# Reading a nanobody's interface with a Kingella DUF1311 protein

The surface our nanobody covers is mostly helical, with a few loop residues, and it mixes charged and polar side chains with exposed aromatic rings. It belongs to a DUF1311 domain-containing protein from Kingella. Every structure and outcome here is a model prediction, and experiments might show something different.

Target: MKKRATIALVFALIAGSAQANTPAAESEYDPRDYPKMTQCFNAAEQANNGILADFDAQDCYQDEISRQEKRMNAALAKLNARKPAQKAQLKREQARWLNKRKADSDKEFEGPATNGYGVMLKMTADRADALEKRLAR

Starting nanobody: QVQLQESGGGLVQAGGSLRLSCAASGSISDDGYVTWYRQAPGKQREWVATMISDGRAGYASSVEGRFTLSRDNAKNTVYLQMNSLKPEDTAVYYCNLFQGGETYWGQGTQVTVSS

Computed backbone of the complex, before any changes:
Amino acid sequence: MKKRATIALVFALIAGSAQANTPAAESEYDPRDYPKMTQCFNAAEQANNGILADFDAQDCYQDEISRQEKRMNAALAKLNARKPAQKAQLKREQARWLNKRKADSDKEFEGPATNGYGVMLKMTADRADALEKRLAR
Amino acid sequence: QVQLQESGGGLVQAGGSLRLSCAASGSISDDGYVTWYRQAPGKQREWVATMISDGRAGYASSVEGRFTLSRDNAKNTVYLQMNSLKPEDTAVYYCNLFQGGETYWGQGTQVTVSS
Repeated sequence: MKKRATIALVFALIAGSAQANTPAAESEYDPRDYPKMTQCFNAAEQANNGILADFDAQDCYQDEISRQEKRMNAALAKLNARKPAQKAQLKREQARWLNKRKADSDKEFEGPATNGYGVMLKMTADRADALEKRLAR
Repeated sequence: QVQLQESGGGLVQAGGSLRLSCAASGSISDDGYVTWYRQAPGKQREWVATMISDGRAGYASSVEGRFTLSRDNAKNTVYLQMNSLKPEDTAVYYCNLFQGGETYWGQGTQVTVSS
């Protein structure tokens, strides 16, 4: 079940006639993949009479991005320790990825900030997943 | 650890201008995002504008064309120039910095626009 679109629909529907901008980028995600961020959205919505404001969503996104960056950096550190011959290559790969994340995120920050954070979150979580899979090989 | 301090708020007549400052105690990186929010009495805090880079910014539709962001890297400061102010712009204005996976908030500065 695809919950990213559901969360976006809920924001738009809850706002009623509110002119909520398009939420995060079209990439799909399952709220079960981000249980703490989902709890954060739910808590903020409850505290605000069933309304999740952009401000509250921004904090939830920022906290989750921080968690995913910690995952990514931990995986990088383990790869550097276990596969030292690949360290220089991995550093170049990571630098290119960071540049792409910035470019894609900045494009979305020309609208509501949550769009930029949504792209940043998706890209960071995917990178952490990819690095963790590389460790498992 | 970065600390943020907003300043430049005050009382102004409708149609007037103010410039808010968000001063950081350390460097604001080129990868940092500085965001202004505002909160009017009895209302939810709402997004106003985001500073991406020198000369690049996003704005809420309610302020676009009236508010302009700029940045002075030597002073670690982002400015919000607010022109053609309306009573509806009355709020506490907050700045937020997100960089290096860390979030920083200022304490806010009051803007009051009288009719």

Numbering runs sequentially along each chain, without an antibody scheme. Each trial mutates the baseline, the best binder so far.

## G101→S

True or false: G101→S strengthens binding. False; predicted binding is essentially unchanged. In CDR3, the glycine's backbone hydrogen-bonds to target S66. Serine keeps that bond, rests against S66 and adds a hydrogen bond to target E69. Extra contacts need not bring a gain, and glycine stays.

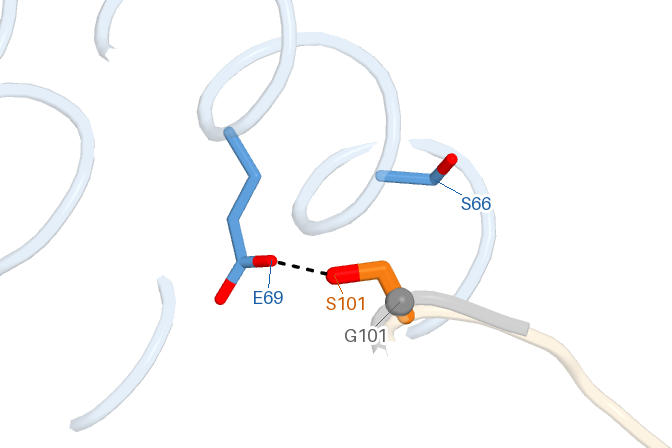
G101→S beside target S66 and E69, with the old side chain gray, the new one orange and target residues blue. Dashes in these pictures mark polar contacts in a single prediction; the text goes by what most predictions agree on, which may be fewer bonds.

## A57→T, G100→D and T103→I

Are A57→T, G100→D and T103→I bad news? Yes, predicted binding suffers badly, and no reliable pose emerges. A57 in CDR2 has no steady target contact. In CDR3, G100 grazes target E69, which could repel an aspartate, and T103 makes a hydrogen bond to target Q62 that isoleucine's side chain cannot. We cannot single out a cause.

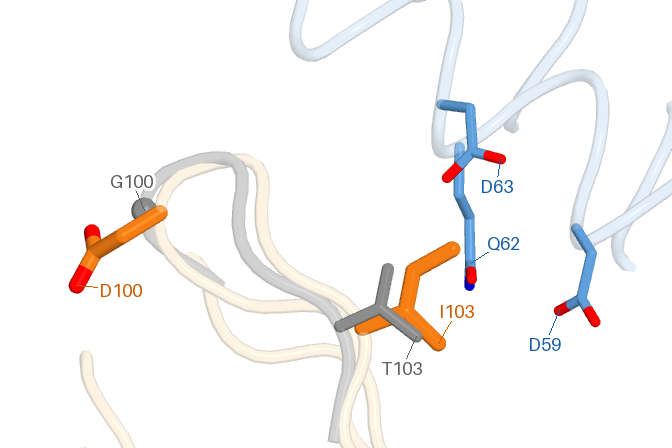
T103→I and G100→D, overlaid on the baseline pose, with target D59, Q62 and D63.

## Y33→G

Would we expect the Y33→G variant to bind less well than the baseline? Yes, far weaker binding is predicted, with no dependable pose. This CDR1 tyrosine hydrogen-bonds to target D106 and lies against F109 and M120. Glycine has no side chain to do either job, which probably removes an anchor.

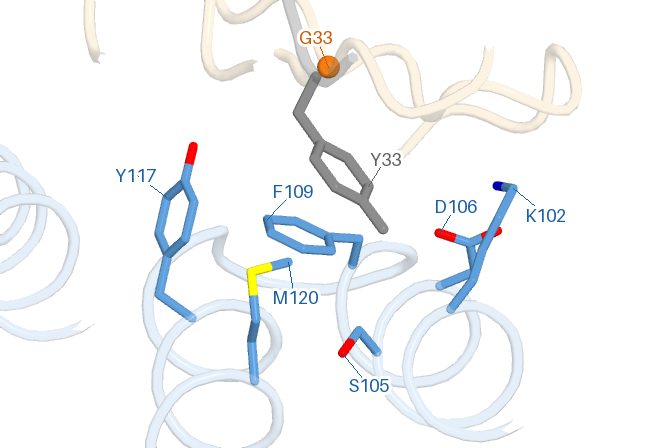
Y33→G, overlaid on the baseline pose, with target D106, F109 and M120.

## D31→S, I52→F and G100→K

Is it correct that D31→S, I52→F and G100→K together outperform the baseline? Incorrect; they underperform badly in the prediction, and the pose is uncertain. Binder D31 and G100 only brush target K102 and E69, respectively, whereas I52 in CDR2 sits against target D106 and F109. A phenyl ring may crowd that spot, but the three effects are inseparable.

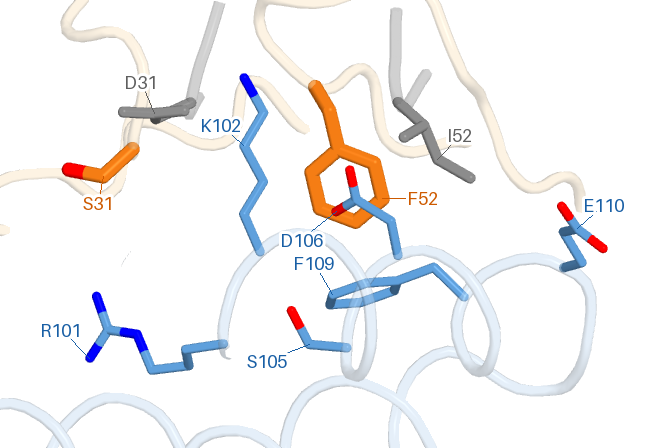
I52→F and D31→S near target K102, D106 and F109.

## Y33→R and S53→T

How does the variant with Y33→R and S53→T compare in affinity? It is predicted to outperform the baseline. Arginine turns tyrosine's hydrogen bond with target D106 into a salt bridge, hydrogen-bonds to S105, and lies against F109 and Y117 instead of F109 and M120. Its long, positively tipped side chain seems suited to an acid flanked by rings.

In CDR2, T53 just reaches target K102 and D106, where serine had no steady contact. Binder D31 gains a salt bridge to target R101, while binder R56 loses its bridge to D106. Both mutations enter the baseline, sharing the credit.

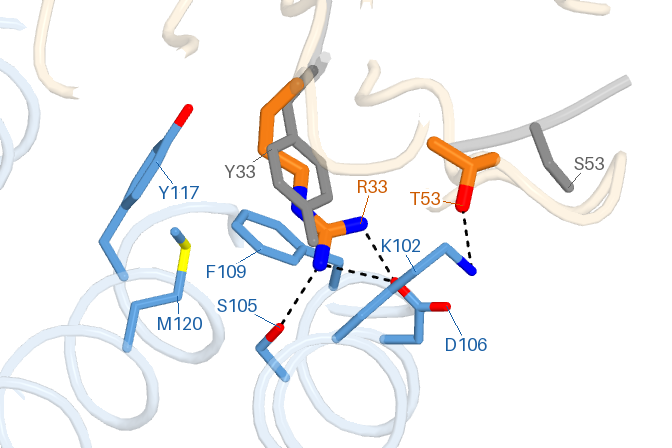
Y33→R and S53→T among target K102, S105, D106, F109 and Y117.

## I52→W, Y59→M and G101→R

True or false: I52→W, Y59→M and G101→R strengthen binding. False; predicted binding falls sharply, and the nanobody cannot be placed with confidence. In the baseline, I52 nestles against target D106, F109 and E110, binder Y59 skims E110, and G101's backbone bonds to target S66 and E69. Added bulk at 52 or 101 could be responsible, though neither is isolated.

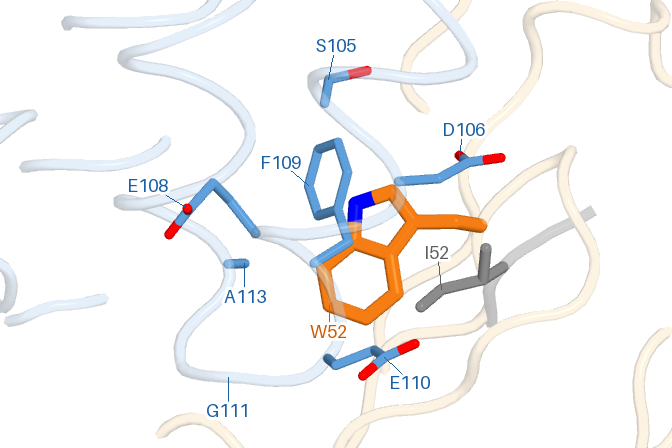
I52→W, overlaid on the baseline pose, with target D106, F109 and E110.

## F98→L

Is F98→L bad news for binding? Yes, the predicted loss is large, and no convincing pose remains. The CDR3 phenylalanine fits against target Q62, I65, Y117 and M120. Leucine is hydrophobic too, but it probably cannot fill the space as a broad, flat ring does.

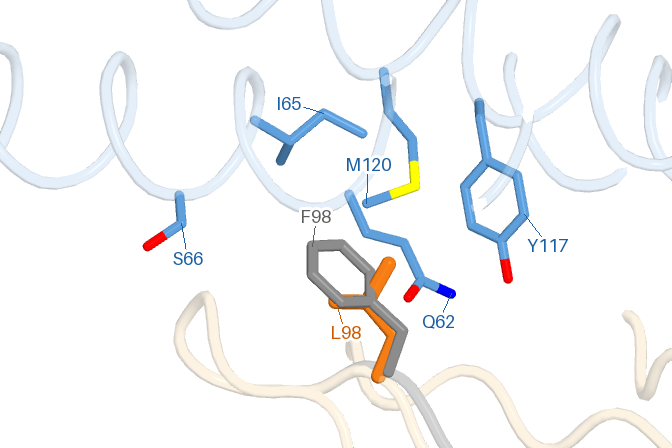
F98→L with target Q62, I65, Y117 and M120.

## I52→L

Would we expect the I52→L variant to bind less well? No, we would expect better binding. Leucine keeps isoleucine's contacts with target D106 and F109 and gives up E110. Neighboring T53 now settles against D106 and hydrogen-bonds to it through the backbone, while binder D30 gains a salt bridge to target K102. Moving the side chain's branch point outward may let CDR2 seat better. L52 joins the baseline.

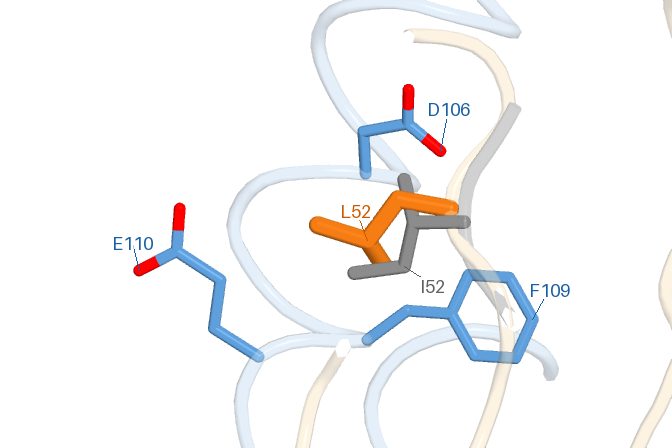
I52→L with target D106, F109 and E110.

## R33→Y, D54→N and G58→N

Is it correct that R33→Y, D54→N and G58→N together outperform the baseline? Incorrect; predicted binding is far weaker. Tyrosine trades the salt bridge with target D106 for a hydrogen bond and loses S105 and Y117, while touching M120.

In CDR2, N54 replaces a negative charge near D106 and bonds to it through the backbone. N58 bonds to the backbone of target F109, which glycine only grazed. Yet binder T50 loses contact with F109, and binder N96 loses its bond to target Q58. The baseline stands.

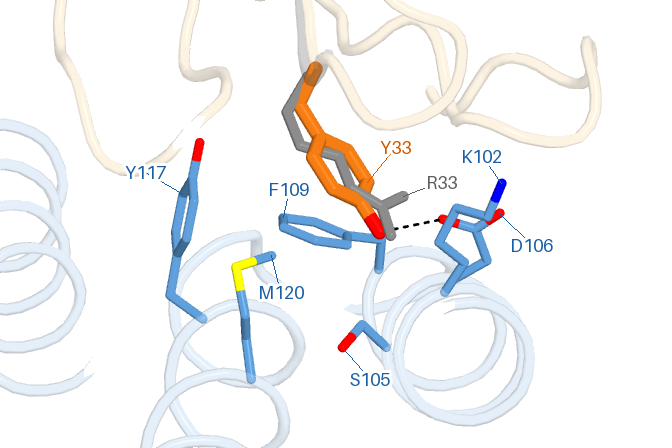
R33→Y with target S105, D106, F109, Y117 and M120.

## R33→Y

How does R33→Y alone compare? It falls far short of the baseline's predicted affinity. Again the salt bridge to target D106 becomes a hydrogen bond, and the S105 and Y117 contacts go. Binder T50, L52 and N96 also lose contacts, though R56 gains a bond to the D106 backbone. This isolates arginine's value, which plausibly comes from both charge and reach.

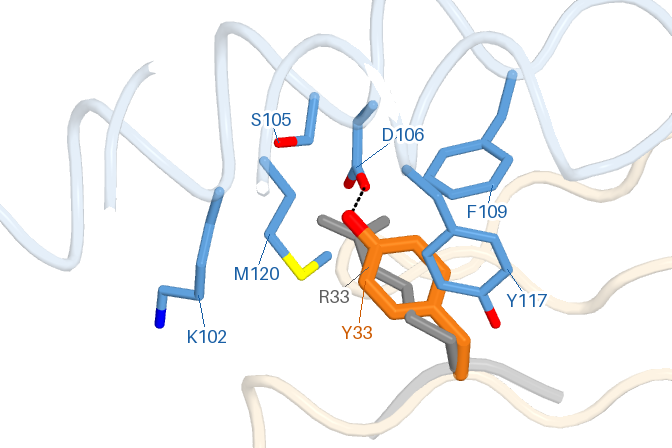
R33→Y beside target S105, D106, F109 and Y117.

## T53→S

True or false: T53→S strengthens binding. False; predicted binding gets weaker. Serine preserves the hydrogen bonds to target D106 and the contact with K102, but no longer fits snugly against D106. Threonine's extra methyl group seems to supply that fit, so T53 stays.

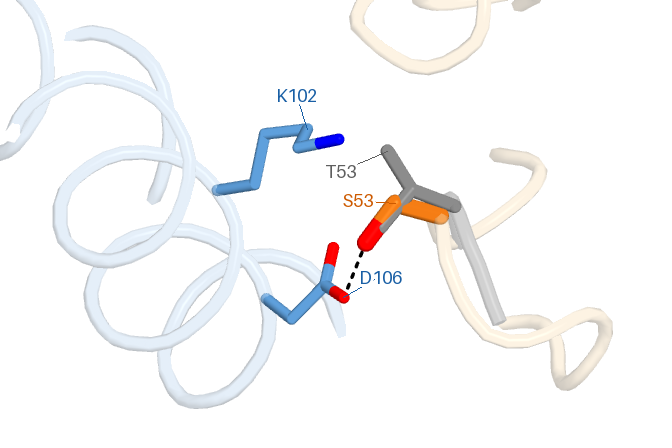
T53→S with target K102 and D106.

## G58→N

Is G58→N bad news? Yes, modelled binding suffers greatly. Where glycine skims target F109 and E110, asparagine gains a hydrogen bond to the F109 backbone. However, framework W47 loses its hold on target G111 and P112, and binder R33 loses target Y117. The added side chain probably wedges the surfaces apart.

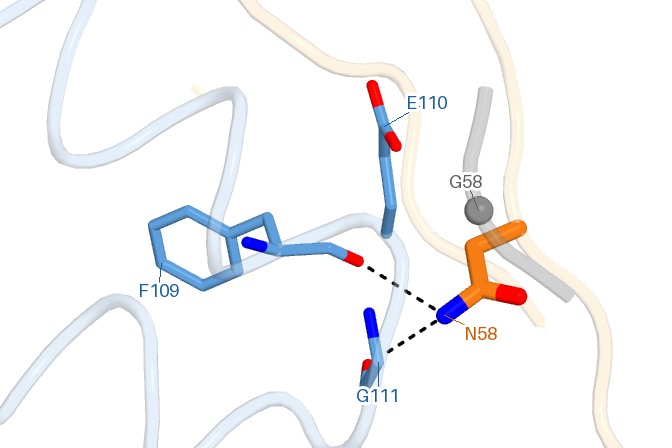
G58→N near target F109, E110 and G111.

## D54→N, G58→N and G100→Q

Would we expect weaker binding from D54→N, G58→N and G100→Q together? Yes, much weaker binding is anticipated. N54 bonds through its backbone to target D106, removing the like-charge pairing, and Q100 brushes target E69 just as glycine does. N58 bonds to the backbone of target F109 and E110 and presses on E110. The same W47 and R33 contacts vanish as with G58→N alone, so that mutation is the likely cause.

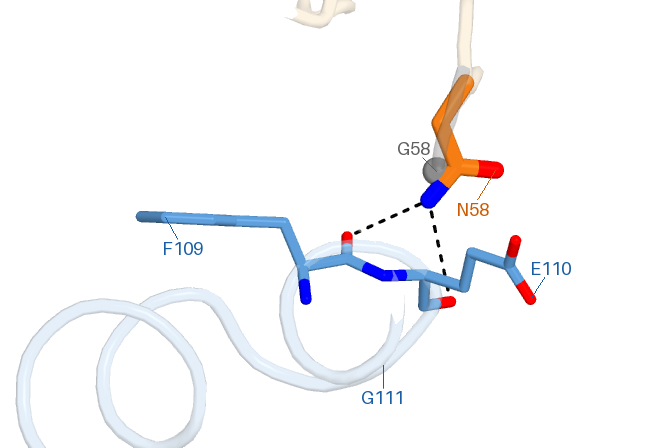
G58→N with target F109, E110 and G111.

## A57→G, G100→Q and T103→S

Is it correct that A57→G, G100→Q and T103→S together outperform the baseline? Correct; predicted binding improves. Position 57 still has no steady contact, Q100 still only brushes target E69, and S103 keeps threonine's hydrogen bond to target Q62. Elsewhere, binder D31 gains contact with target L98, while D30 loses its bridge to target K102. These contacts do not explain the gain, and all three mutations are carried forward.

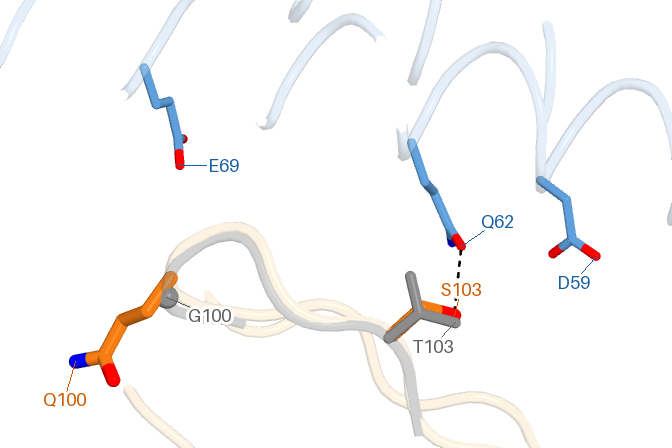
T103→S and G100→Q with target D59, Q62 and E69.

## L52→D, G58→D and Y59→H

How does the variant with L52→D, G58→D and Y59→H compare? It falls far short in predicted binding, with no trustworthy pose. Baseline L52 rests on target D106 and F109, while G58 skims F109 and E110, and Y59 skims E110. Two new aspartates near the acidic D106 and E110 plausibly cause repulsion, though no single mutation can be blamed. The baseline is kept.

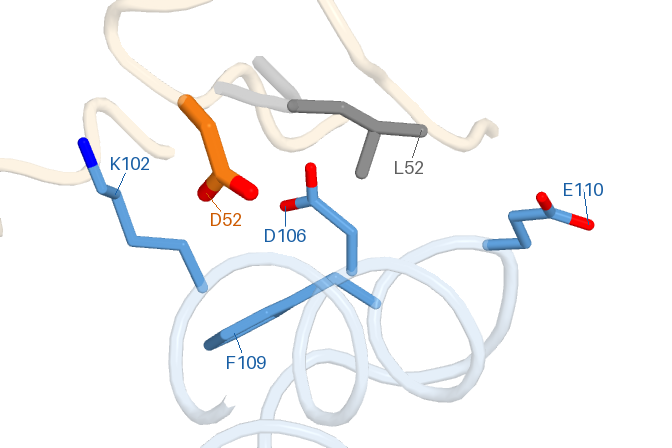
L52→D, overlaid on the baseline pose, with target D106, F109 and E110.

## What this target wants

The best design carries Y33→R, I52→L, S53→T, A57→G, G100→Q and T103→S. It is predicted to bind far better than the start, with a confidently modelled interface.

Final nanobody: QVQLQESGGGLVQAGGSLRLSCAASGSISDDGRVTWYRQAPGKQREWVATMLTDGRGGYASSVEGRFTLSRDNAKNTVYLQMNSLKPEDTAVYYCNLFQQGESYWGQGTQVTVSS

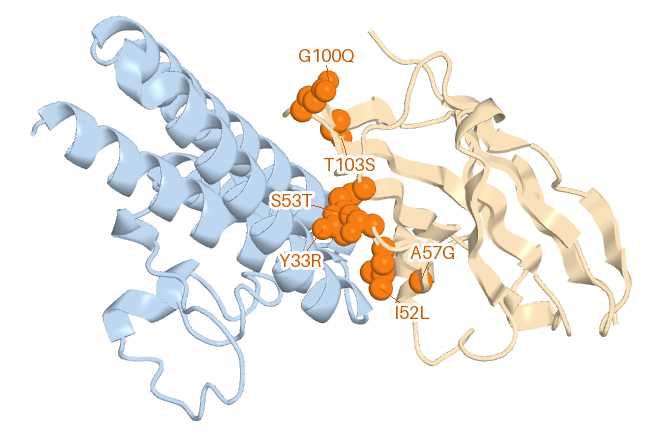
The whole final complex, with the target pale blue, the binder pale orange and side chains that differ from the start as orange spheres.

Around target D106 and F109, the predictions favor arginine at binder position 33 for a salt bridge and ring contacts, leucine at 52 for shape, and threonine at 53 for hydrogen bonding with a close fit. They favor phenylalanine at binder 98 against target I65, Y117 and M120, and glycine at binder 58, which appears to let W47 reach target G111 and P112.

Other modelled contacts were never tested singly. Framework Y37, R45 and W105 cover target F55, the polar N96 and S103 bond to target Q62, and binder D31 and R56 pair with target R101 and E110, respectively.

The predictions argue against shrinking binder 33 or 98 and against asparagine at 58. More tentatively, since these came in combinations, they disfavor aromatics at 52 and new acids facing target D106 and E110. Above all, they disfavor buying one more hydrogen bond at the cost of existing packing.